An arginine on a strand of ribosomal protein L36 from Cyanophyceae, the target, stands between two kinds of surface: more arginines along the same strand, and a patch of leucine, phenylalanine and methionine on nearby helices. The binder is a 73-residue minibinder. All structures and outcomes here are computed predictions, and none has been tested at the bench.

Target sequence: MKQPSQLTRLIWDFYRENQQELDQLQLLANCRVFRRWGVLHIQCLTQEMGEALTQVYSLIREPVSQMRLAPKIKISVKNITVAVFYVKSDRIMA

Starting binder: MSREYRYFYLRVSRDKNGRLRVKSSGFDVSKSEAEELKRRGFLVFPYGSKELRELIERILEEEEEELREEEAQ

Backbone model:
């Protein structure tokens, strides 16, 4: 039985009341999610997963921005980078 | 209209190596729910607070150090 990473759980918990968004992000359970050198890495097993995550990156970016988890998100498949997104820090208090 | 959520809560513990771990967390609790969670021992923050960000950053920095140590072995 797989345990999601702390980062994955934080992202899911951001959407705890938002089932549509949670459903779209369930695929993170099949990815390795970690932060290293200030970059949030999402390592996928297949190209299809990487493309799916790229299509919903705004859903990933929002909690990353609001919680300031990382300034940059990198999606990779088999250690090959397929997408990079920079995270702007929104005014969390506004 | 603010996108301000009510409160964020989490419980942290230390693992066997002394590193902070998130045991549970949640968003969108009301102020009254937040006070109850505090009484139960949860850390509770207004969404987007500086204190929340600093705690999360500490947890993630310790996790990053752990990953670097594992890769060096």
């Amino acid at each position: 039985m797989k345990q999601p990473s702390q980062l994955t759980r934080l992202i899911w918990d951001f959407y705890r009341e938002n089932q549509q968004e949670l459903d779209q992000l369930q695929l993170l359970a099949n990815c390795r999610v970690f932060r290293r050198w200030g970059v949030l890495h999402i390592q996928c097993l297949t190209q299809e997963m990487g493309e799916a995550l790229t299509q919903v990156y705004s859903l990933i970016r929002e909690p990353v921005s609001q919680m300031r988890l990382a300034p940059k998100i990198k999606i990779s498949v088999k250690n090959i980078t397929v997408a990079v997104f920079y995270v702007k820090s929104d005014r969390i208090m506004a | 209209m603010s996108r301000e959520y009510r409160y964020f809560y989490l419980r942290v513990s230390r693992d066997k190596n002394g590193r902070l771990r998130v045991k549970s967390s949640g968003f969108d609790v009301s102020k009254s729910e937040a006070e109850e969670l505090k009484r139960r021992g949860f850390l509770v923050f207004p969404y987007g607070s500086k204190e929340l960000r600093e705690l999360i950053e500490r947890i993630l920095e310790e996790e990053e150090e752990e990953l670097r140590e594992e890769e060096a072995q």

At the start, the binder's second strand runs past the target's Gln6, Arg9, Asp13 and Phe14, while its second helix crosses that arginine, Arg35. Each candidate is made from the parent sequence, the best design so far, and compared with it. Edits are always in the binder.

The first candidate, Arg53→Ile, leaves predicted binding unchanged. On the second helix, Arg53 lies against the target's Arg68, bringing two positive charges together. Isoleucine keeps the contact without the charge, so the repulsion appears to cost little. The edit is not kept.

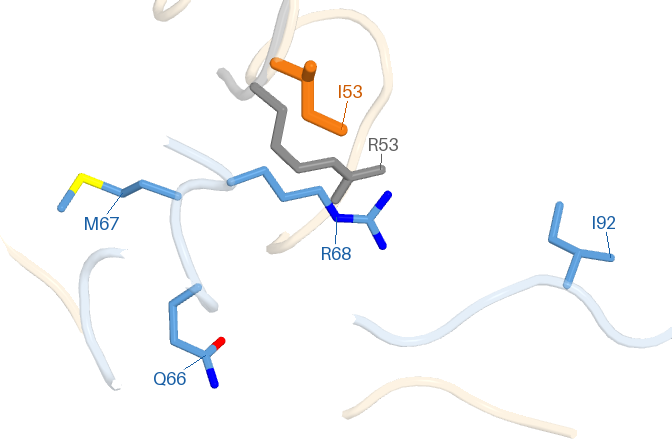
Arg53→Ile, with the old side chain gray, the new one orange, and the target's Gln66, Met67, Arg68 and Ile92 blue. The close-ups each come from a single predicted structure, whose polar contacts are dashed; the description keeps to bonds found in a majority of the models.

With Lys38→Arg, predicted affinity stays about level. Neither side chain makes a lasting contact with the target from this position on the first helix, and the parent sequence keeps its lysine.

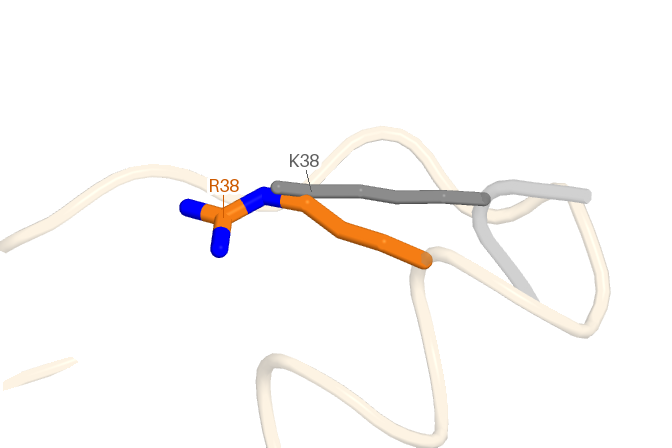
Lys38→Arg, with no target residue near enough to draw.

Glu61→Gln leaves predicted binding essentially unchanged. Both residues only graze the target's Arg35 from the second helix, which suggests that this charge contributes little. Glutamate stays.

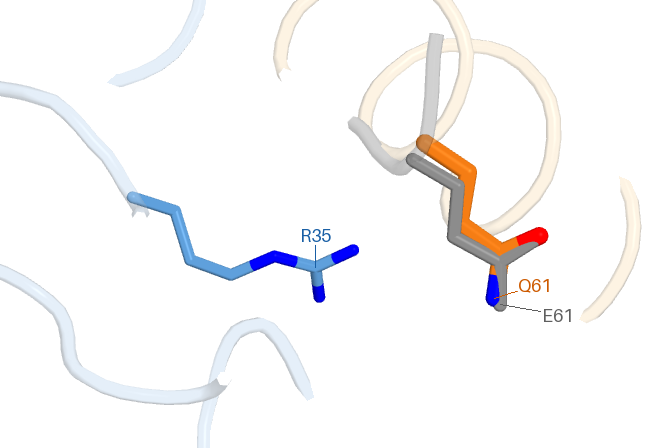
Glu61→Gln beside the target's Arg35.

Glu64→Phe is predicted to diminish binding. One helical turn further along, Glu64 forms a salt bridge with the target's Arg35 and rests against both it and Arg36. With phenylalanine the binder cannot be placed reliably, so the new contacts are unknown, but an uncharged ring cannot replace the ion pair.

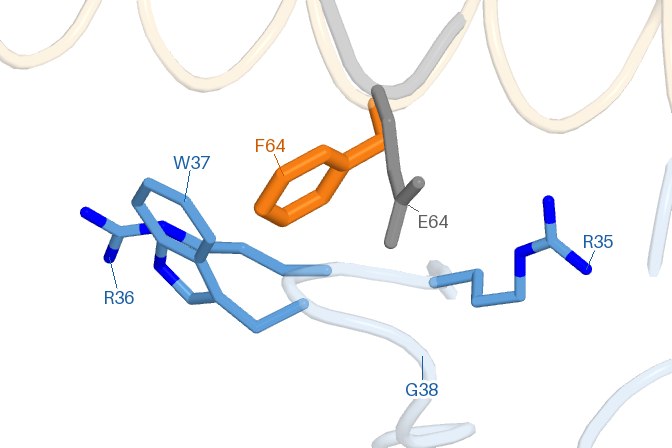
Glu64→Phe laid onto the earlier design's pose, near the target's Arg35, Arg36, Trp37 and Gly38.

When Ser25→Leu and Ile56→Thr come together, predicted affinity falls sharply. Ser25, on the second strand, hydrogen-bonds to the target's Asp13, and Ile56, on the second helix, brushes the target's Leu10, Met67 and Leu69. The candidate has no dependable modelled arrangement. The lost hydroxyl, the added polarity beside a hydrophobic patch, or both could be responsible.

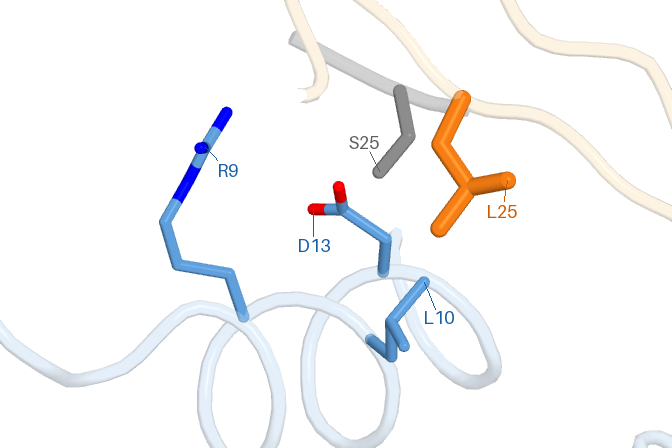
Ser25→Leu near the target's Arg9, Leu10 and Asp13.

Leu60→Ile is predicted to boost binding. On the second helix, leucine meets the target's Leu7, Arg35 and Leu69, and isoleucine keeps the first two. The binder's Ile59 and Glu63 now reach the target's Gln6 and Ser5, respectively, while its Glu64 leaves the target's Arg36. Branching closer to the backbone may let the helix settle differently. This candidate becomes the parent sequence.

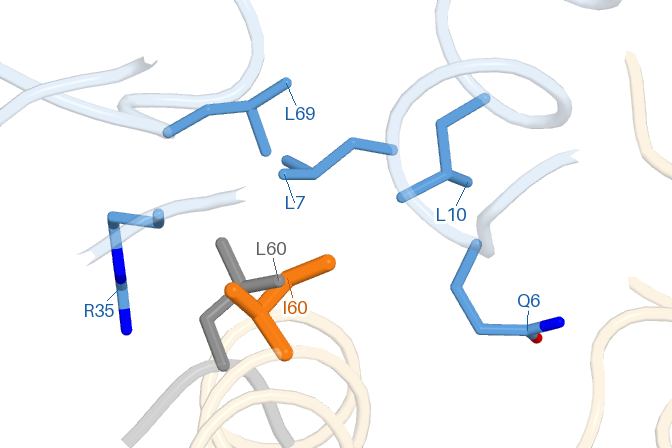
Leu60→Ile among the target's Gln6, Leu7, Leu10, Arg35 and Leu69.

Predicted affinity decreases with Ser25→Asn. Serine hydrogen-bonds to the target's Asp13 through both backbone and side chain, whereas asparagine merely leans on it. Polarity alone seems insufficient, and serine's short reach probably sets the geometry.

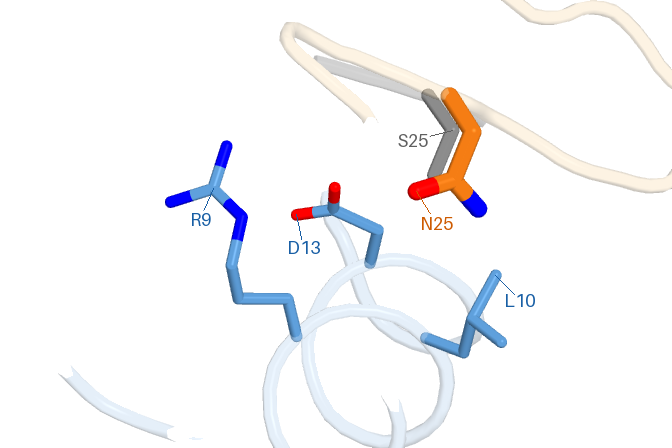
Ser25→Asn near the target's Arg9, Leu10 and Asp13.

Ile56→Tyr is expected to reduce affinity greatly. In the parent sequence, isoleucine sits against the target's Met67. No reliable placement emerges with tyrosine, whose large, polar-tipped ring plausibly does not fit this hydrophobic space.

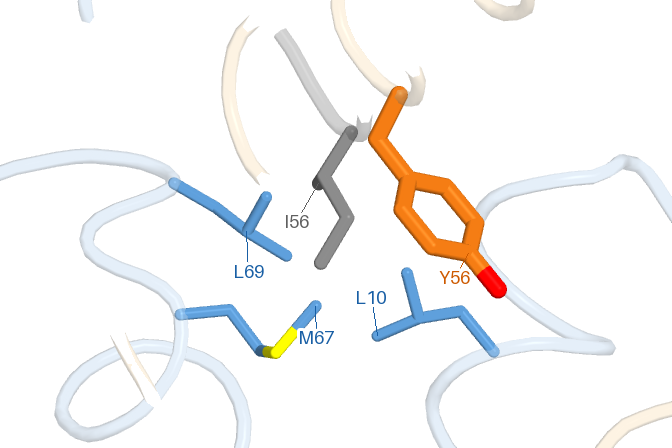
Ile56→Tyr facing the target's Leu10, Met67 and Leu69.

With Phe27→Leu and Ile56→Val, predicted binding is reduced. On the second strand, leucine keeps phenylalanine's contact with the target's Phe14 but loses Gln66. Valine only skims the target's Leu10, Met67 and Leu69, where isoleucine pressed against the methionine. Both smaller side chains seem to loosen the fit, and their effects cannot be separated.

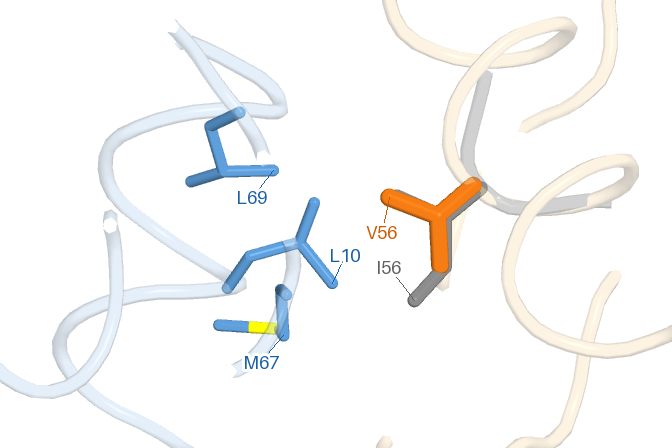
Ile56→Val facing the target's Leu10, Met67 and Leu69.

Predicted affinity falls with Glu71→His. Near the end of the second helix, glutamate forms a salt bridge with the target's Arg36, while histidine finds no stable partner. New contacts from the binder's Lys23 backbone and Ile60 to the target's Arg9 and Leu69, respectively, apparently do not compensate.

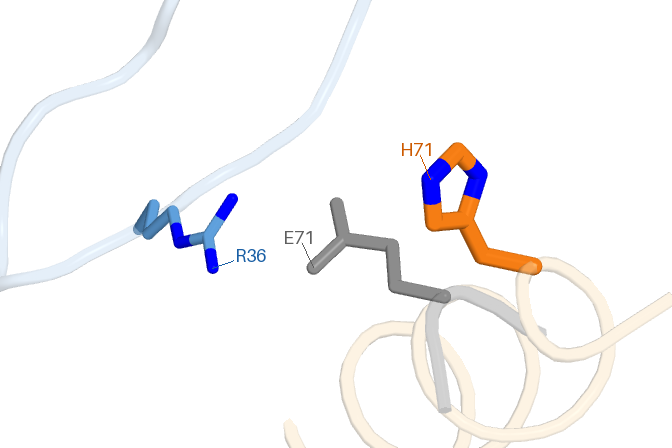
Glu71→His beside the target's Arg36.

Predicted affinity rises with Val22→Ile. Valine's contact from the second strand is a backbone hydrogen bond to the target's Gln6. Isoleucine instead nestles against the target's Leu10, and the neighboring binder residue, Lys23, gains a backbone hydrogen bond to the target's Arg9. The extra carbon probably helps cover the hydrophobic patch. The edit joins Ile60 in the parent sequence.

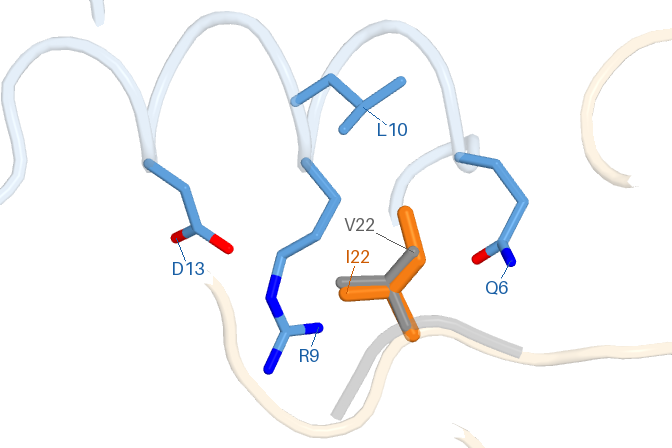
Val22→Ile among the target's Gln6, Arg9, Leu10 and Asp13.

Glu64→Gln is predicted to diminish binding severely. The salt bridge to the target's Arg35 disappears, and glutamine hardly reaches that residue. Contacts also change elsewhere, including a new one between the binder's Phe8 and the target's Leu10. Because glutamine is nearly the same size as glutamate, the missing charge is the likely cause.

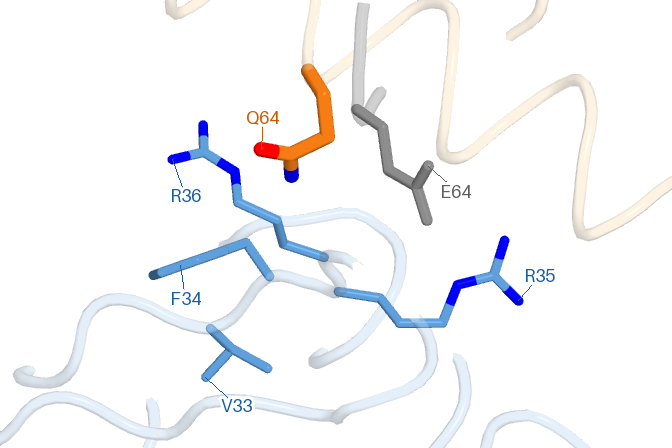
Glu64→Gln near the target's Val33, Phe34, Arg35 and Arg36.

Pairing Glu64→Gln with Leu67→Arg is expected to reduce affinity. The binder shifts, and its Gln64 trades the salt bridge for a hydrogen bond to the backbone of the target's Arg35 and contact with Phe34. Leu67, on the second helix, lay against that phenylalanine, whereas arginine bonds to the backbone of the target's Gln3. The new bonds do not seem to repay the losses.

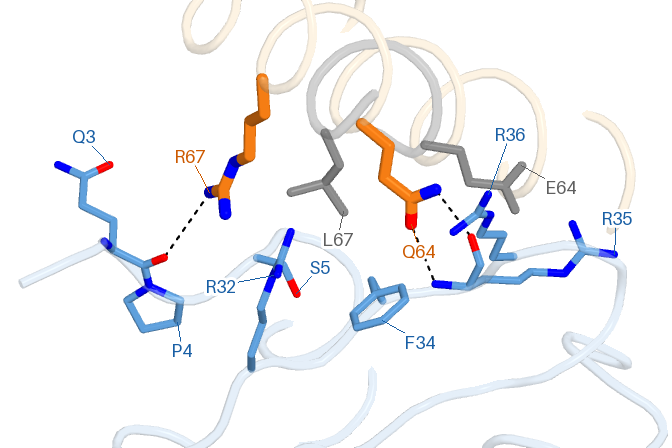
Leu67→Arg and Glu64→Gln, with target residues including Gln3, Arg32, Phe34 and Arg35.

For Ile56→Leu with Leu67→Arg, predicted affinity decreases. Position 56 exchanges the target's Met93 for its Leu10 and Met67. The new arginine stays against the target's Phe34 but comes close to its Arg32. Charge repulsion is a plausible cost, though the reshaped packing may also matter.

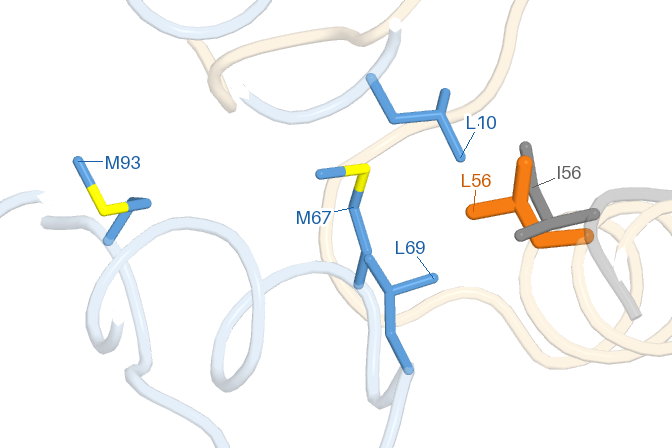
Ile56→Leu among the target's Leu10, Met67, Leu69 and Met93.

Together, Leu20→His and Phe27→Arg are predicted to boost binding greatly. On the second strand, position 20 keeps its backbone hydrogen bond to the target's Gln6. Phe27 touched the target's Asp13, Phe14, Met67 and Ile92. Arginine retains Phe14 and Ile92 and adds hydrogen bonds to the target's Asn18 and Phe14 backbone, while the binder's Phe8 takes up Met67. Arginine's long stem can pack as its tip donates hydrogen bonds, but this candidate alone cannot apportion the credit. Both edits enter the parent sequence.

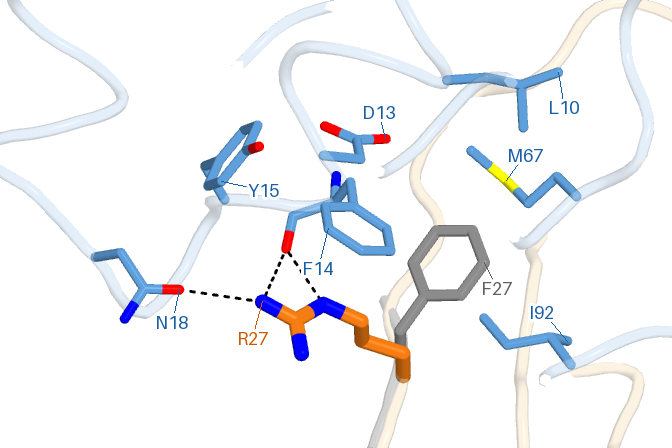
Phe27→Arg, with target residues including Asp13, Phe14, Asn18, Met67 and Ile92.

With Tyr47→Leu and Glu64→Gln, predicted affinity falls steeply. Tyr47, in a binder loop, rests on the target's Ile92, whereas leucine only grazes the target's Gln66. Gln64 still touches and hydrogen-bonds to the target's Arg35, but without the ion pair. That fits the earlier losses at position 64, although the loop edit may contribute.

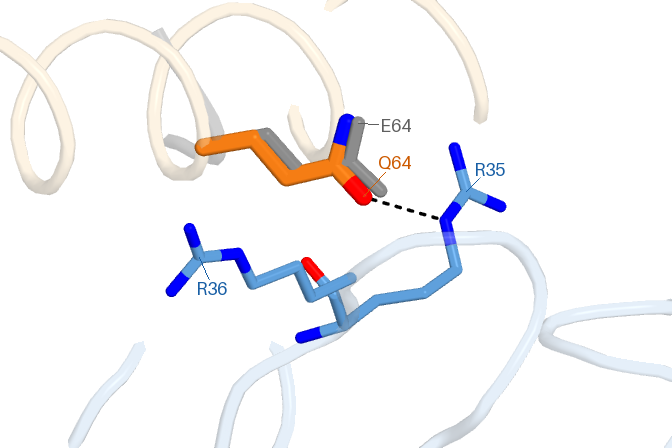
Glu64→Gln near the target's Arg35 and Arg36.

Under Arg27→Phe, predicted binding is reduced. The restored ring contacts the target's Phe14, Met67 and Ile92 but cannot make arginine's hydrogen bonds. Since the binder's His20 remains, this reversal isolates a predicted benefit from Arg27, which stays. Histidine's own contribution is unresolved.

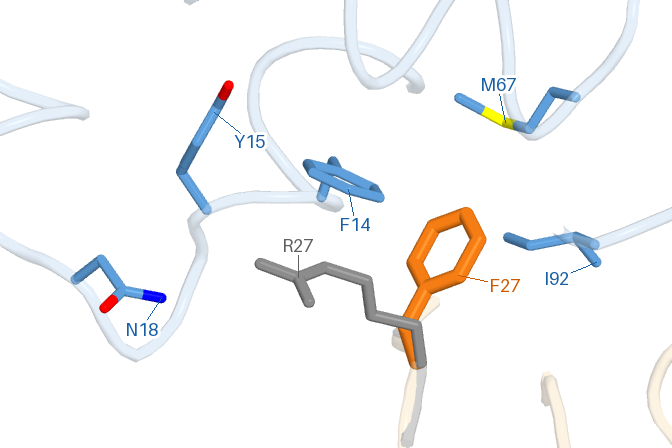
Arg27→Phe among the target's Phe14, Tyr15, Asn18, Met67 and Ile92.

The best design overall carries Leu20→His, Val22→Ile, Phe27→Arg and Leu60→Ile, and its predicted binding is greatly improved over the start.

Final binder: MSREYRYFYLRVSRDKNGRHRIKSSGRDVSKSEAEELKRRGFLVFPYGSKELRELIERIIEEEEEELREEEAQ

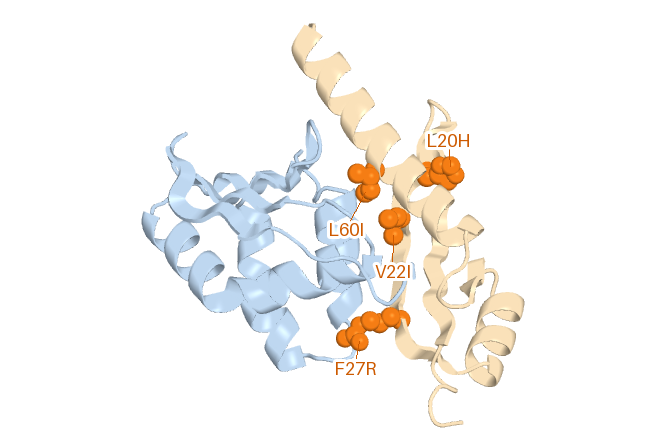
The final complex, with the target pale blue, the binder pale orange and side chains that differ from the start as orange spheres.

Against this target, the predictions favor a binder helix that offers acids to the arginine-rich strand: Glu64 for the target's Arg35, and Glu71 for its Arg32 and Arg36. The binder's Glu57 also pairs with Arg35, though no edit tests it. The same helix does best with isoleucine at 60, against the target's Leu7 and Arg35, and at 56, against its Leu10 and Met93. Leucine at 67 and the loop's tyrosine at 47 cover the target's Phe34 and Ile92, respectively, but their value is suggested only by paired edits.

On the binder's second strand, the predictions favor isoleucine at 22 for the target's Leu10, a small serine at 25 for its Asp13, and arginine at 27 to combine packing and hydrogen bonding around its Phe14 and Asn18. They argue against removing the charge at 64 or 71, enlarging 25, or placing a bulky polar ring at 56, and, less certainly, against a positive charge at 67.